Researcher: Which surface does this minibinder cover on the copper chaperone PCu(A)C from Halieaceae?

The target sequence is MFRRFLSALAAALVSVAVPAADEPDISGESGIAIESAWVRALPPTVKNTAAYLAVTNNSESAQAVVAARSDVAAKVEIHTTVHQDGMVRMQQLPGVALAQGETVAFAPGGTHLMLLGLAYPLVPGDEVELCLVFATGSEACTTAQVRRDEGGGHQHH

The starting binder is MREELSKEEYKKFYNELFEAAKKGDKERFYKVLNELYKKVEGMGKKAREQFDDLDIMLTALLKYGQ

The predicted pose of the binder on its target:
Amino acid sequence: MFRRFLSALAAALVSVAVPAADEPDISGESGIAIESAWVRALPPTVKNTAAYLAVTNNSESAQAVVAARSDVAAKVEIHTTVHQDGMVRMQQLPGVALAQGETVAFAPGGTHLMLLGLAYPLVPGDEVELCLVFATGSEACTTAQVRRDEGGGHQHH
Amino acid sequence: MREELSKEEYKKFYNELFEAAKKGDKERFYKVLNELYKKVEGMGKKAREQFDDLDIMLTALLKYGQ
């Protein structure tokens, strides 16, 4: 008689753990997300430049960026622009704290990465790797675009 | 308000900052840099980008030589 109905139930119920529908996992392994990374293009004879990014601590504990590196530079330093008594001056920071859930912007006119001793000229459209080093010894890396400006350079009303 | 430094203004500040940096004259360098900063505060976004370019390039020259 009917012997064919059984296996059809094979429970293709395989909950297809095709995760993926909506959102990529941007947390990475360390719970750190880096976004909007870019490197300032300067004249080709210049051996030093600045890089910018936004970093978010999605981990369950406070973090601190204590160093940075890139293969295109001999050294990377964390700097900030200090505005005090009507004076402006760039100074090096030993690190940048990231509270749980905090986003910190490294932006023109503020905190930034100084790329020192460039191995070769960087031109607009180039991509370079930037890595942040945390007090825990972990790293988070991103690809940064080389640009002449913040991108867009658009006036808003 | 003005959007950017003129070519003449940019060249003037570049040369003054460059010469101060080459001599290691920090007092002169920061005097000129802060004159430029004050000037661009009243200007548009392009002028601020020009300031950032000069600051990055020539502060690095002052601090690291070459």
């Amino acid at each position: 008689m009917f012997r064919r109905f059984l296996s059809a139930l094979a429970a293709a119920l395989v909950s297809v753990a095709v995760p993926a529908a909506d959102e990529p996992d941007i947390s990475g392994e360390s719970g750190i997300a880096i976004e909007s990374a870019w490197v300032r293009a300067l004249p080709p004879t210049v051996k030093n430049t600045a890089a910018y990014l936004a970093v978010t601590n999605n981990s369950e504990s406070a973090q601190a960026v204590v160093a940075a590196r890139s293969d295109v530079a001999a050294k990377v330093e964390i700097h900030t622009t200090v505005h005090q008594d009507g004076m402006v001056r760039m100074q090096q920071l030993p690190g940048v704290a990231l509270a749980q859930g905090e986003t910190v912007a490294f932006a023109p006119g503020g905190t930034h990465l100084m790329l020192l001793g460039l191995a070769y000229p960087l031109v607009p459209g180039d991509e370079v790797e930037l890595c942040l080093v945390f007090a825990t010894g972990s790293e988070a890396c991103t690809t940064a675009q080389v640009r002449r400006d913040e991108g867009g350079g658009h006036q808003h009303h | 308000m003005r959007e950017e430094l003129s070519k003449e203004e940019y060249k003037k500040f570049y040369n003054e900052l460059f010469e101060a940096a080459k001599k290691g004259d920090k007092e002169r360098f920061y005097k000129v840099l802060n004159e430029l900063y004050k000037k661009v505060e009243g200007m548009g976004k392009k002028a601020r980008e020009q300031f950032d370019d000069l600051d990055i390039m020539l502060t690095a020259l002052l601090k690291y030589g070459q």

Modeller: It covers a patch of strands and neighbouring loops. Binder helix 2 lies against target H83 and M87 to R89, while helix 3 runs from target R40 across L42 and M114 to E77. All structures and changes in binding here are computed predictions, unchecked by experiment.

Researcher: In the first trial, what does D52S do to the binder?

Modeller: D52 forms a salt bridge with target R40. The swap scores far below the starting design, our baseline until something outscores it. No reliable binding pose emerges, perhaps because a short, neutral serine cannot replace the charge pair.

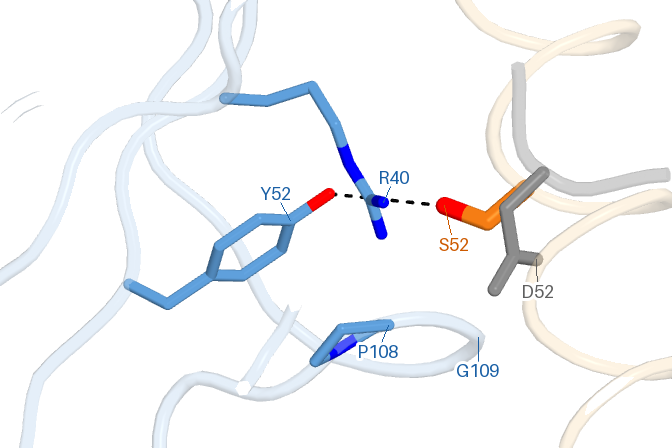
Binder swap D52S near target R40, Y52, P108 and G109, with the old side chain gray, the new one orange and target residues blue. Here and below, any dashes link polar atoms that lie close in one sampled model; the text follows the consensus of the predictions, so the two can differ.

Researcher: What about Y30E?

Modeller: Y30 rests against target R89. The swap is predicted to be strongly deleterious, and the binder's placement becomes uncertain. Glutamate could pair with arginine, but the ring's broad surface seems to matter more.

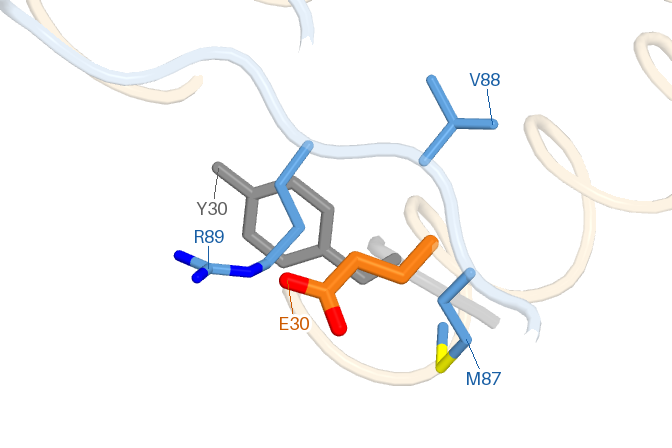
Y30E beside target M87, V88 and R89.

Researcher: And Y64F?

Modeller: Y64 hydrogen-bonds to target E77 and leans on target L116. Phenylalanine scores far below the baseline, with no dependable pose. Only the hydroxyl is removed, which suggests its hydrogen bond is important.

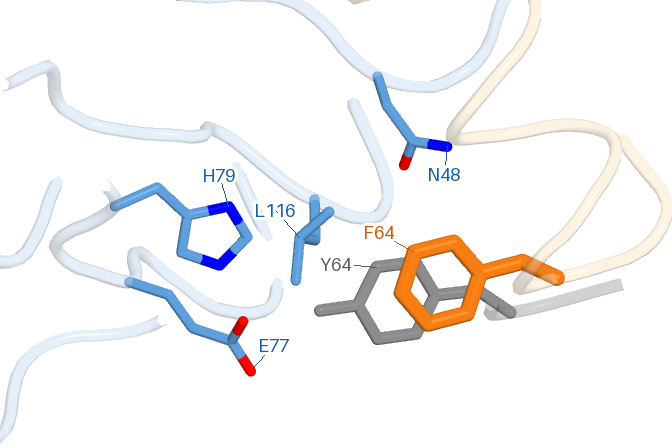
Y64F with target N48, E77, H79 and L116.

Researcher: How does Y64E fare?

Modeller: Replacing that same tyrosine is again predicted to be strongly deleterious, leaving the pose unresolved. Glutamate probably sacrifices the ring's packing and repels target E77.

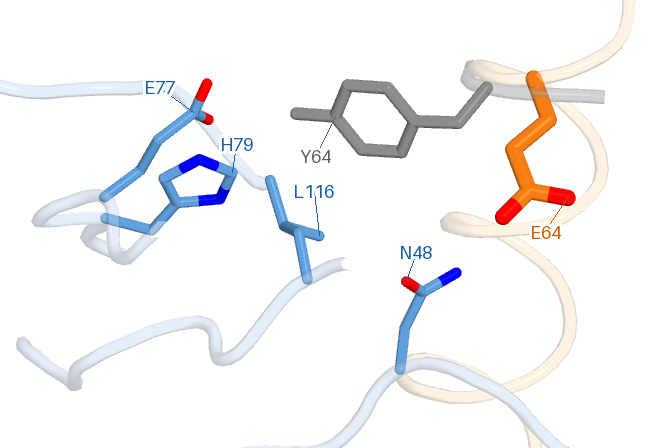
Y64E laid onto the earlier pose, near target N48, E77, H79 and L116.

Researcher: What happens with E49P?

Modeller: E49 sits near two other acids, target D149 and E150. The swap scores far above the baseline and is carried forward. Proline only grazes target R40, so the gain likely comes from relieving repulsion.

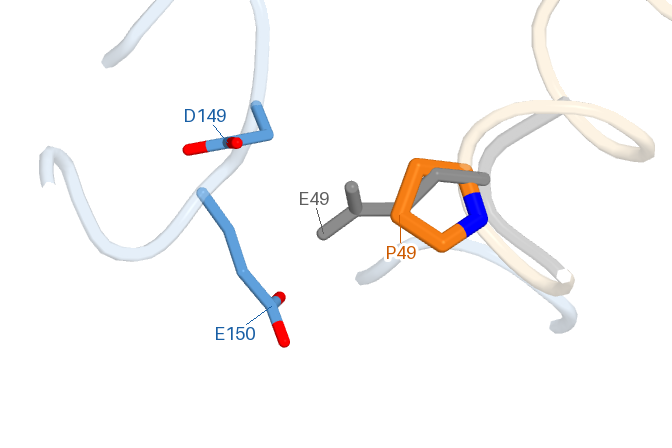
E49P beside target D149 and E150.

Researcher: And D52E on that design?

Modeller: D52 pairs with target R40, and lengthening it scores below the baseline. Glutamate keeps the bridge and touches target P108, while binder Q66 picks up target N48. Charge alone seems insufficient, with aspartate's reach fitting better.

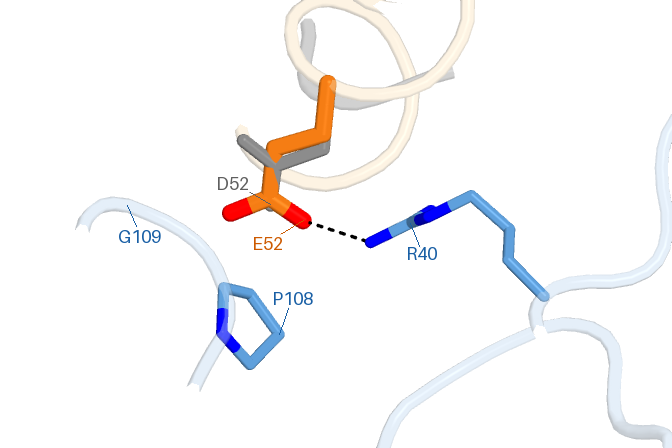
D52E with target R40, P108 and G109.

Researcher: What does Y64D do?

Modeller: In this baseline, Y64 hydrogen-bonds to target E77 and H79 and contacts L116. Aspartate scores far lower and yields no trustworthy pose. As with glutamate, an acid probably cannot stand in for the ring and hydroxyl.

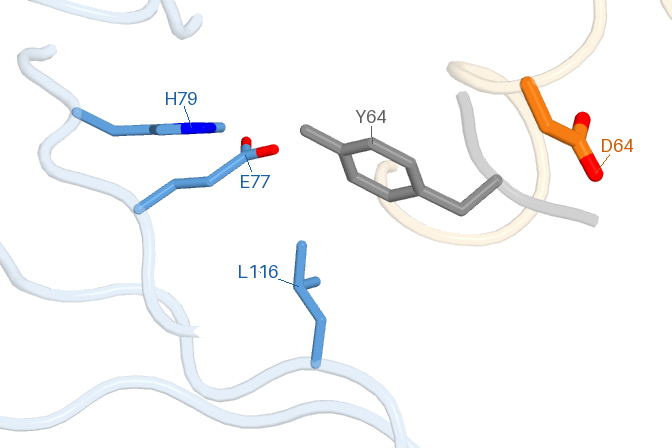
Y64D laid onto the earlier pose, near target E77, H79 and L116.

Researcher: And Y30E, now with P49 present?

Modeller: Y30 still lies against target R89, and the swap is again predicted to be strongly deleterious. The binder has no clear placement, suggesting that it still depends on this ring.

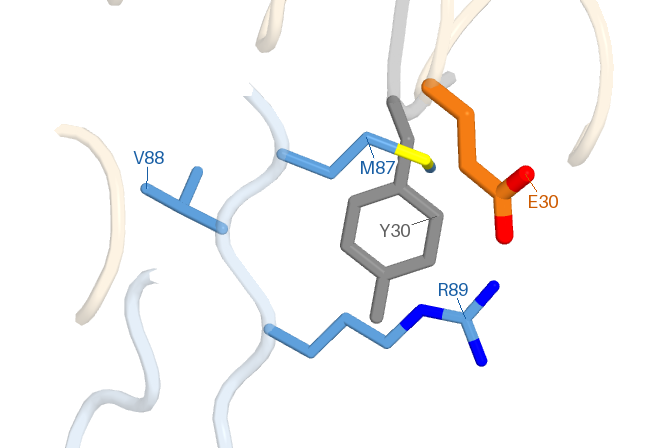
Y30E near target M87, V88 and R89.

Researcher: What about R48Q?

Modeller: Binder R48 just brushes target G109. Glutamine scores far below the baseline and makes no lasting target contact. So faint a lost contact does not explain the drop.

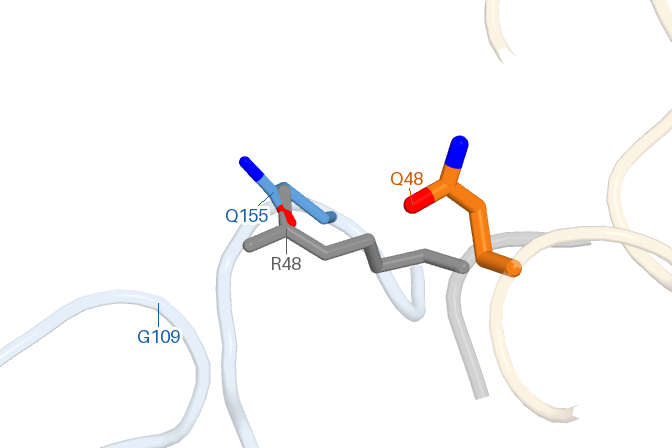
R48Q with target G109 and Q155.

Researcher: How does D55F fare?

Modeller: D55 hardly reaches target M90. The swap is predicted to be beneficial and joins the baseline. Phenylalanine settles against target T81, R89 and M90, and binder I56 gains contact with target H112. The ring probably covers surface that the small acid leaves unused.

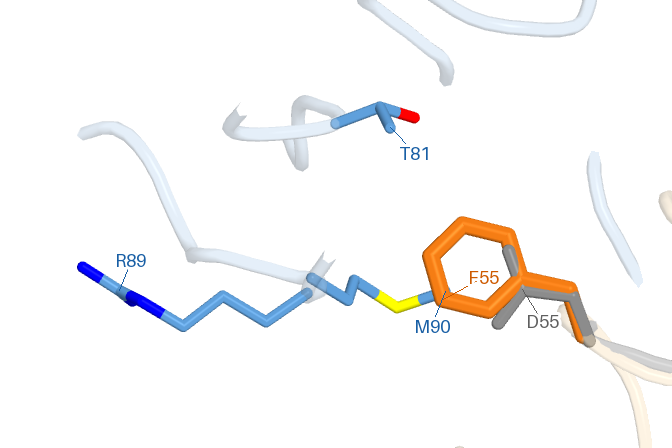
D55F beside target T81, R89 and M90.

Researcher: And D53Q?

Modeller: D53 forms a salt bridge with target R40 and touches target L42. Glutamine scores below the baseline. It keeps the leucine contact, but its bridge disappears, as does that of binder D52. The two acids may hold the arginine in place together.

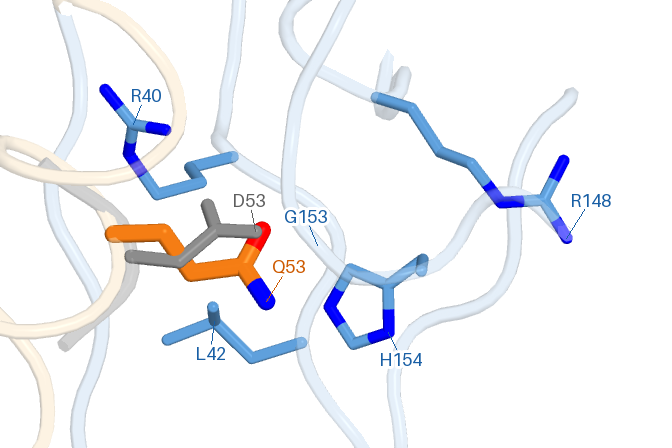
D53Q near target R40, L42 and R148.

Researcher: What happens with F55I?

Modeller: F55 spans target T81, R89 and M90. Isoleucine scores far below the baseline, reaching only target V88 and R89. Binder F51 gains target V88, but binder D52 trades its salt bridge for target P108 and the G109 backbone, and binder D53 loses target L42. A smaller, branched side chain apparently seats the helix differently.

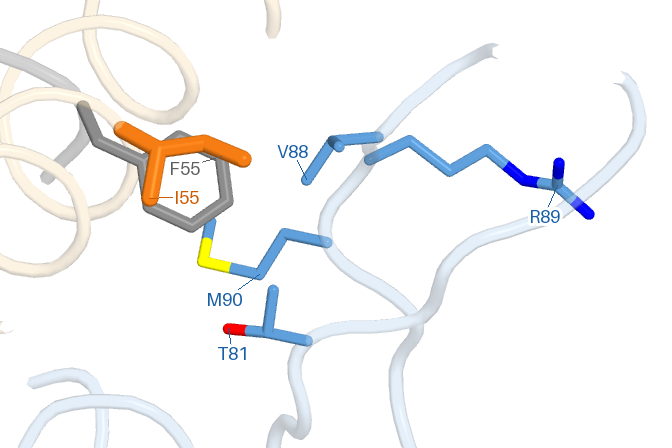
F55I with target T81, V88, R89 and M90.

Researcher: What about P49N?

Modeller: P49 now rests against target D149. Asparagine scores above the baseline and is kept. It retains that contact and hydrogen-bonds to target R40 and the R148 backbone, while binder L33 meets target V88. A neutral amide likely adds bonds without restoring glutamate's repulsion.

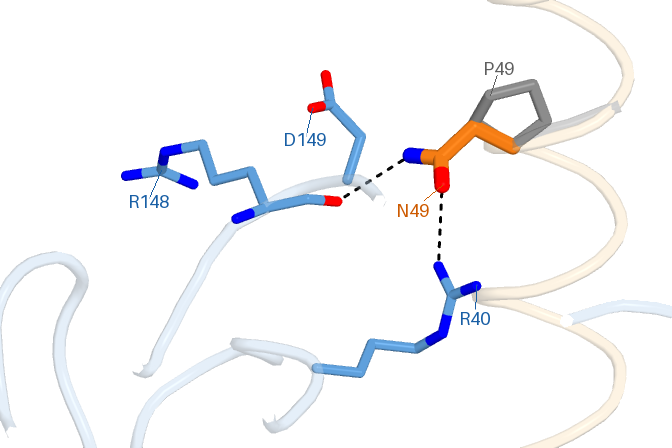
P49N beside target R40, R148 and D149.

Researcher: And I56P?

Modeller: I56 nestles among target T49, A50, H112 and M114. Proline is predicted to be strongly deleterious. Of those contacts it keeps only M114, and the binder also loses D52's salt bridge, N49's bond to target R148 and L33's contact with target V88. Lost bulk and a distorted helix could both contribute.

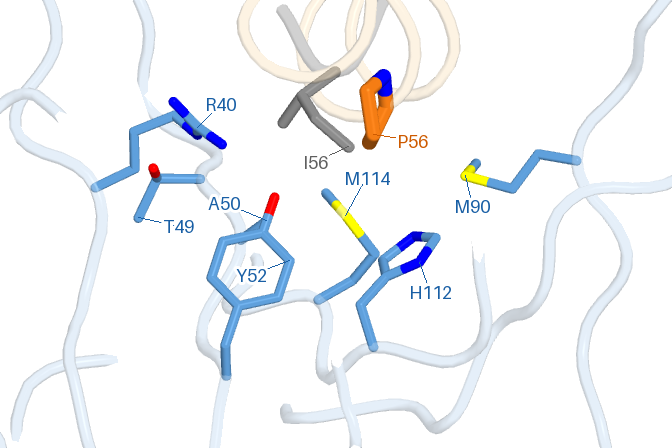
I56P among target T49, A50, H112 and M114.

Researcher: What does K38Q do?

Modeller: K38 skims target G86. The swap scores below the baseline, although glutamine hydrogen-bonds to that glycine's backbone. Binder N49 shifts its backbone partner from target R148 to D149, and binder D52 loses its bridge and sits near that same acid. These changes may outweigh the new bond.

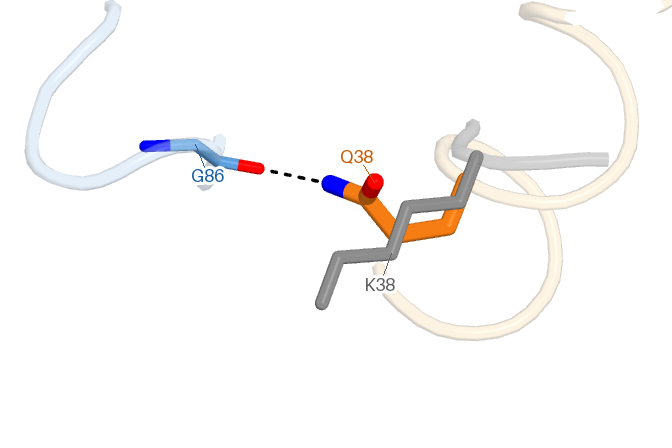
K38Q beside target G86.

Researcher: How does N34R fare?

Modeller: N34 touches target M87 and hydrogen-bonds to the backbone of target V88. Arginine scores far below the baseline. It contacts target G86 instead, bonding to its backbone, while binder F51 gains target V88. Arginine is probably too long to reproduce asparagine's close fit against the strand.

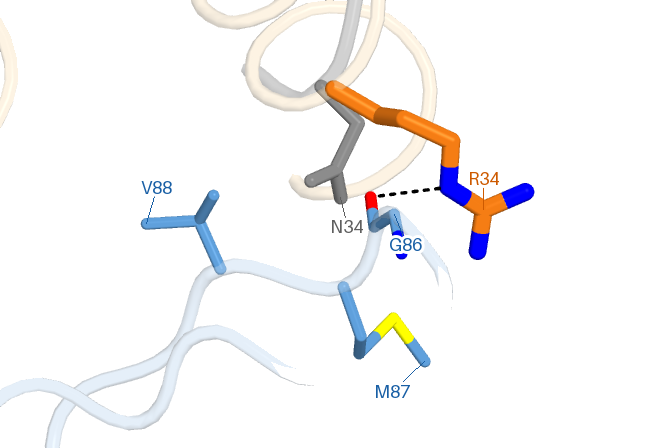
N34R with target G86, M87 and V88.

Researcher: And N49Y?

Modeller: N49 bonds to target R40 and the R148 backbone and touches D149. Tyrosine is predicted to be deleterious. It lies against target D149 and E150 without either bond, while binder Y64 gains packing with target E77 and binder Q66 loses target K47. Bulk seems a poor substitute for the amide's bonds.

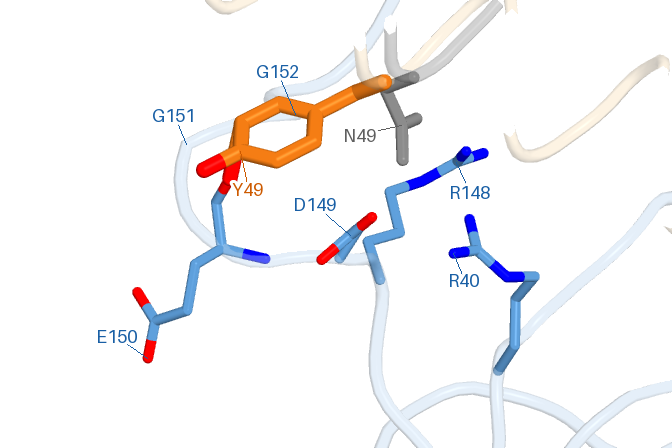
N49Y near target R40, R148, D149 and E150.

Researcher: Which design comes out best overall?

Modeller: The one carrying E49N, reached by way of proline, and D55F. It scores far above the start, with a confidently predicted interface.

Its sequence is MREELSKEEYKKFYNELFEAAKKGDKERFYKVLNELYKKVEGMGKKARNQFDDLFIMLTALLKYGQ

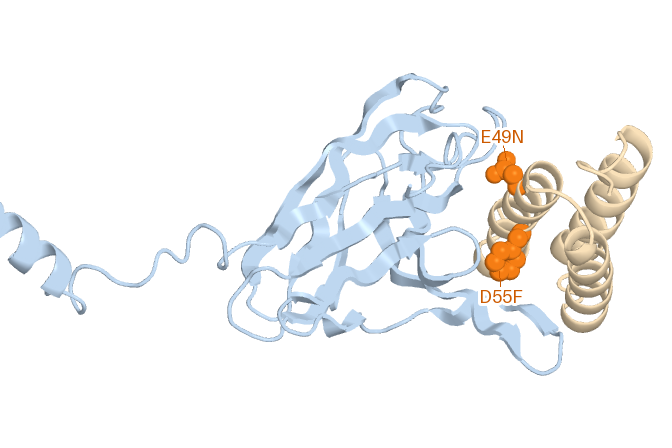
The final complex, with the target pale blue, the binder pale orange and side chains that differ from the start as orange spheres.

Researcher: So what does this target want from a binder?

Modeller: The predictions favor surrounding target R40 with aspartates at binder positions 52 and 53 and a neutral hydrogen-bonding asparagine at 49. They favor an aromatic ring at binder 55 against target T81, R89 and M90, and isoleucine's nonpolar bulk at 56. Tyrosine suits binder 30, apparently for its ring, and 64, where the hydroxyl reaches target E77. Binder N34 is worth keeping for its bond to the target strand, as is R48, for less clear reasons.

The predictions disfavor acids at binder 30, 49 and 64, neutralizing either aspartate, lengthening 34 or 52, isoleucine at 55 and proline at 56. A new contact, like that of glutamine at 38, may not pay if the network around target R40 is disturbed.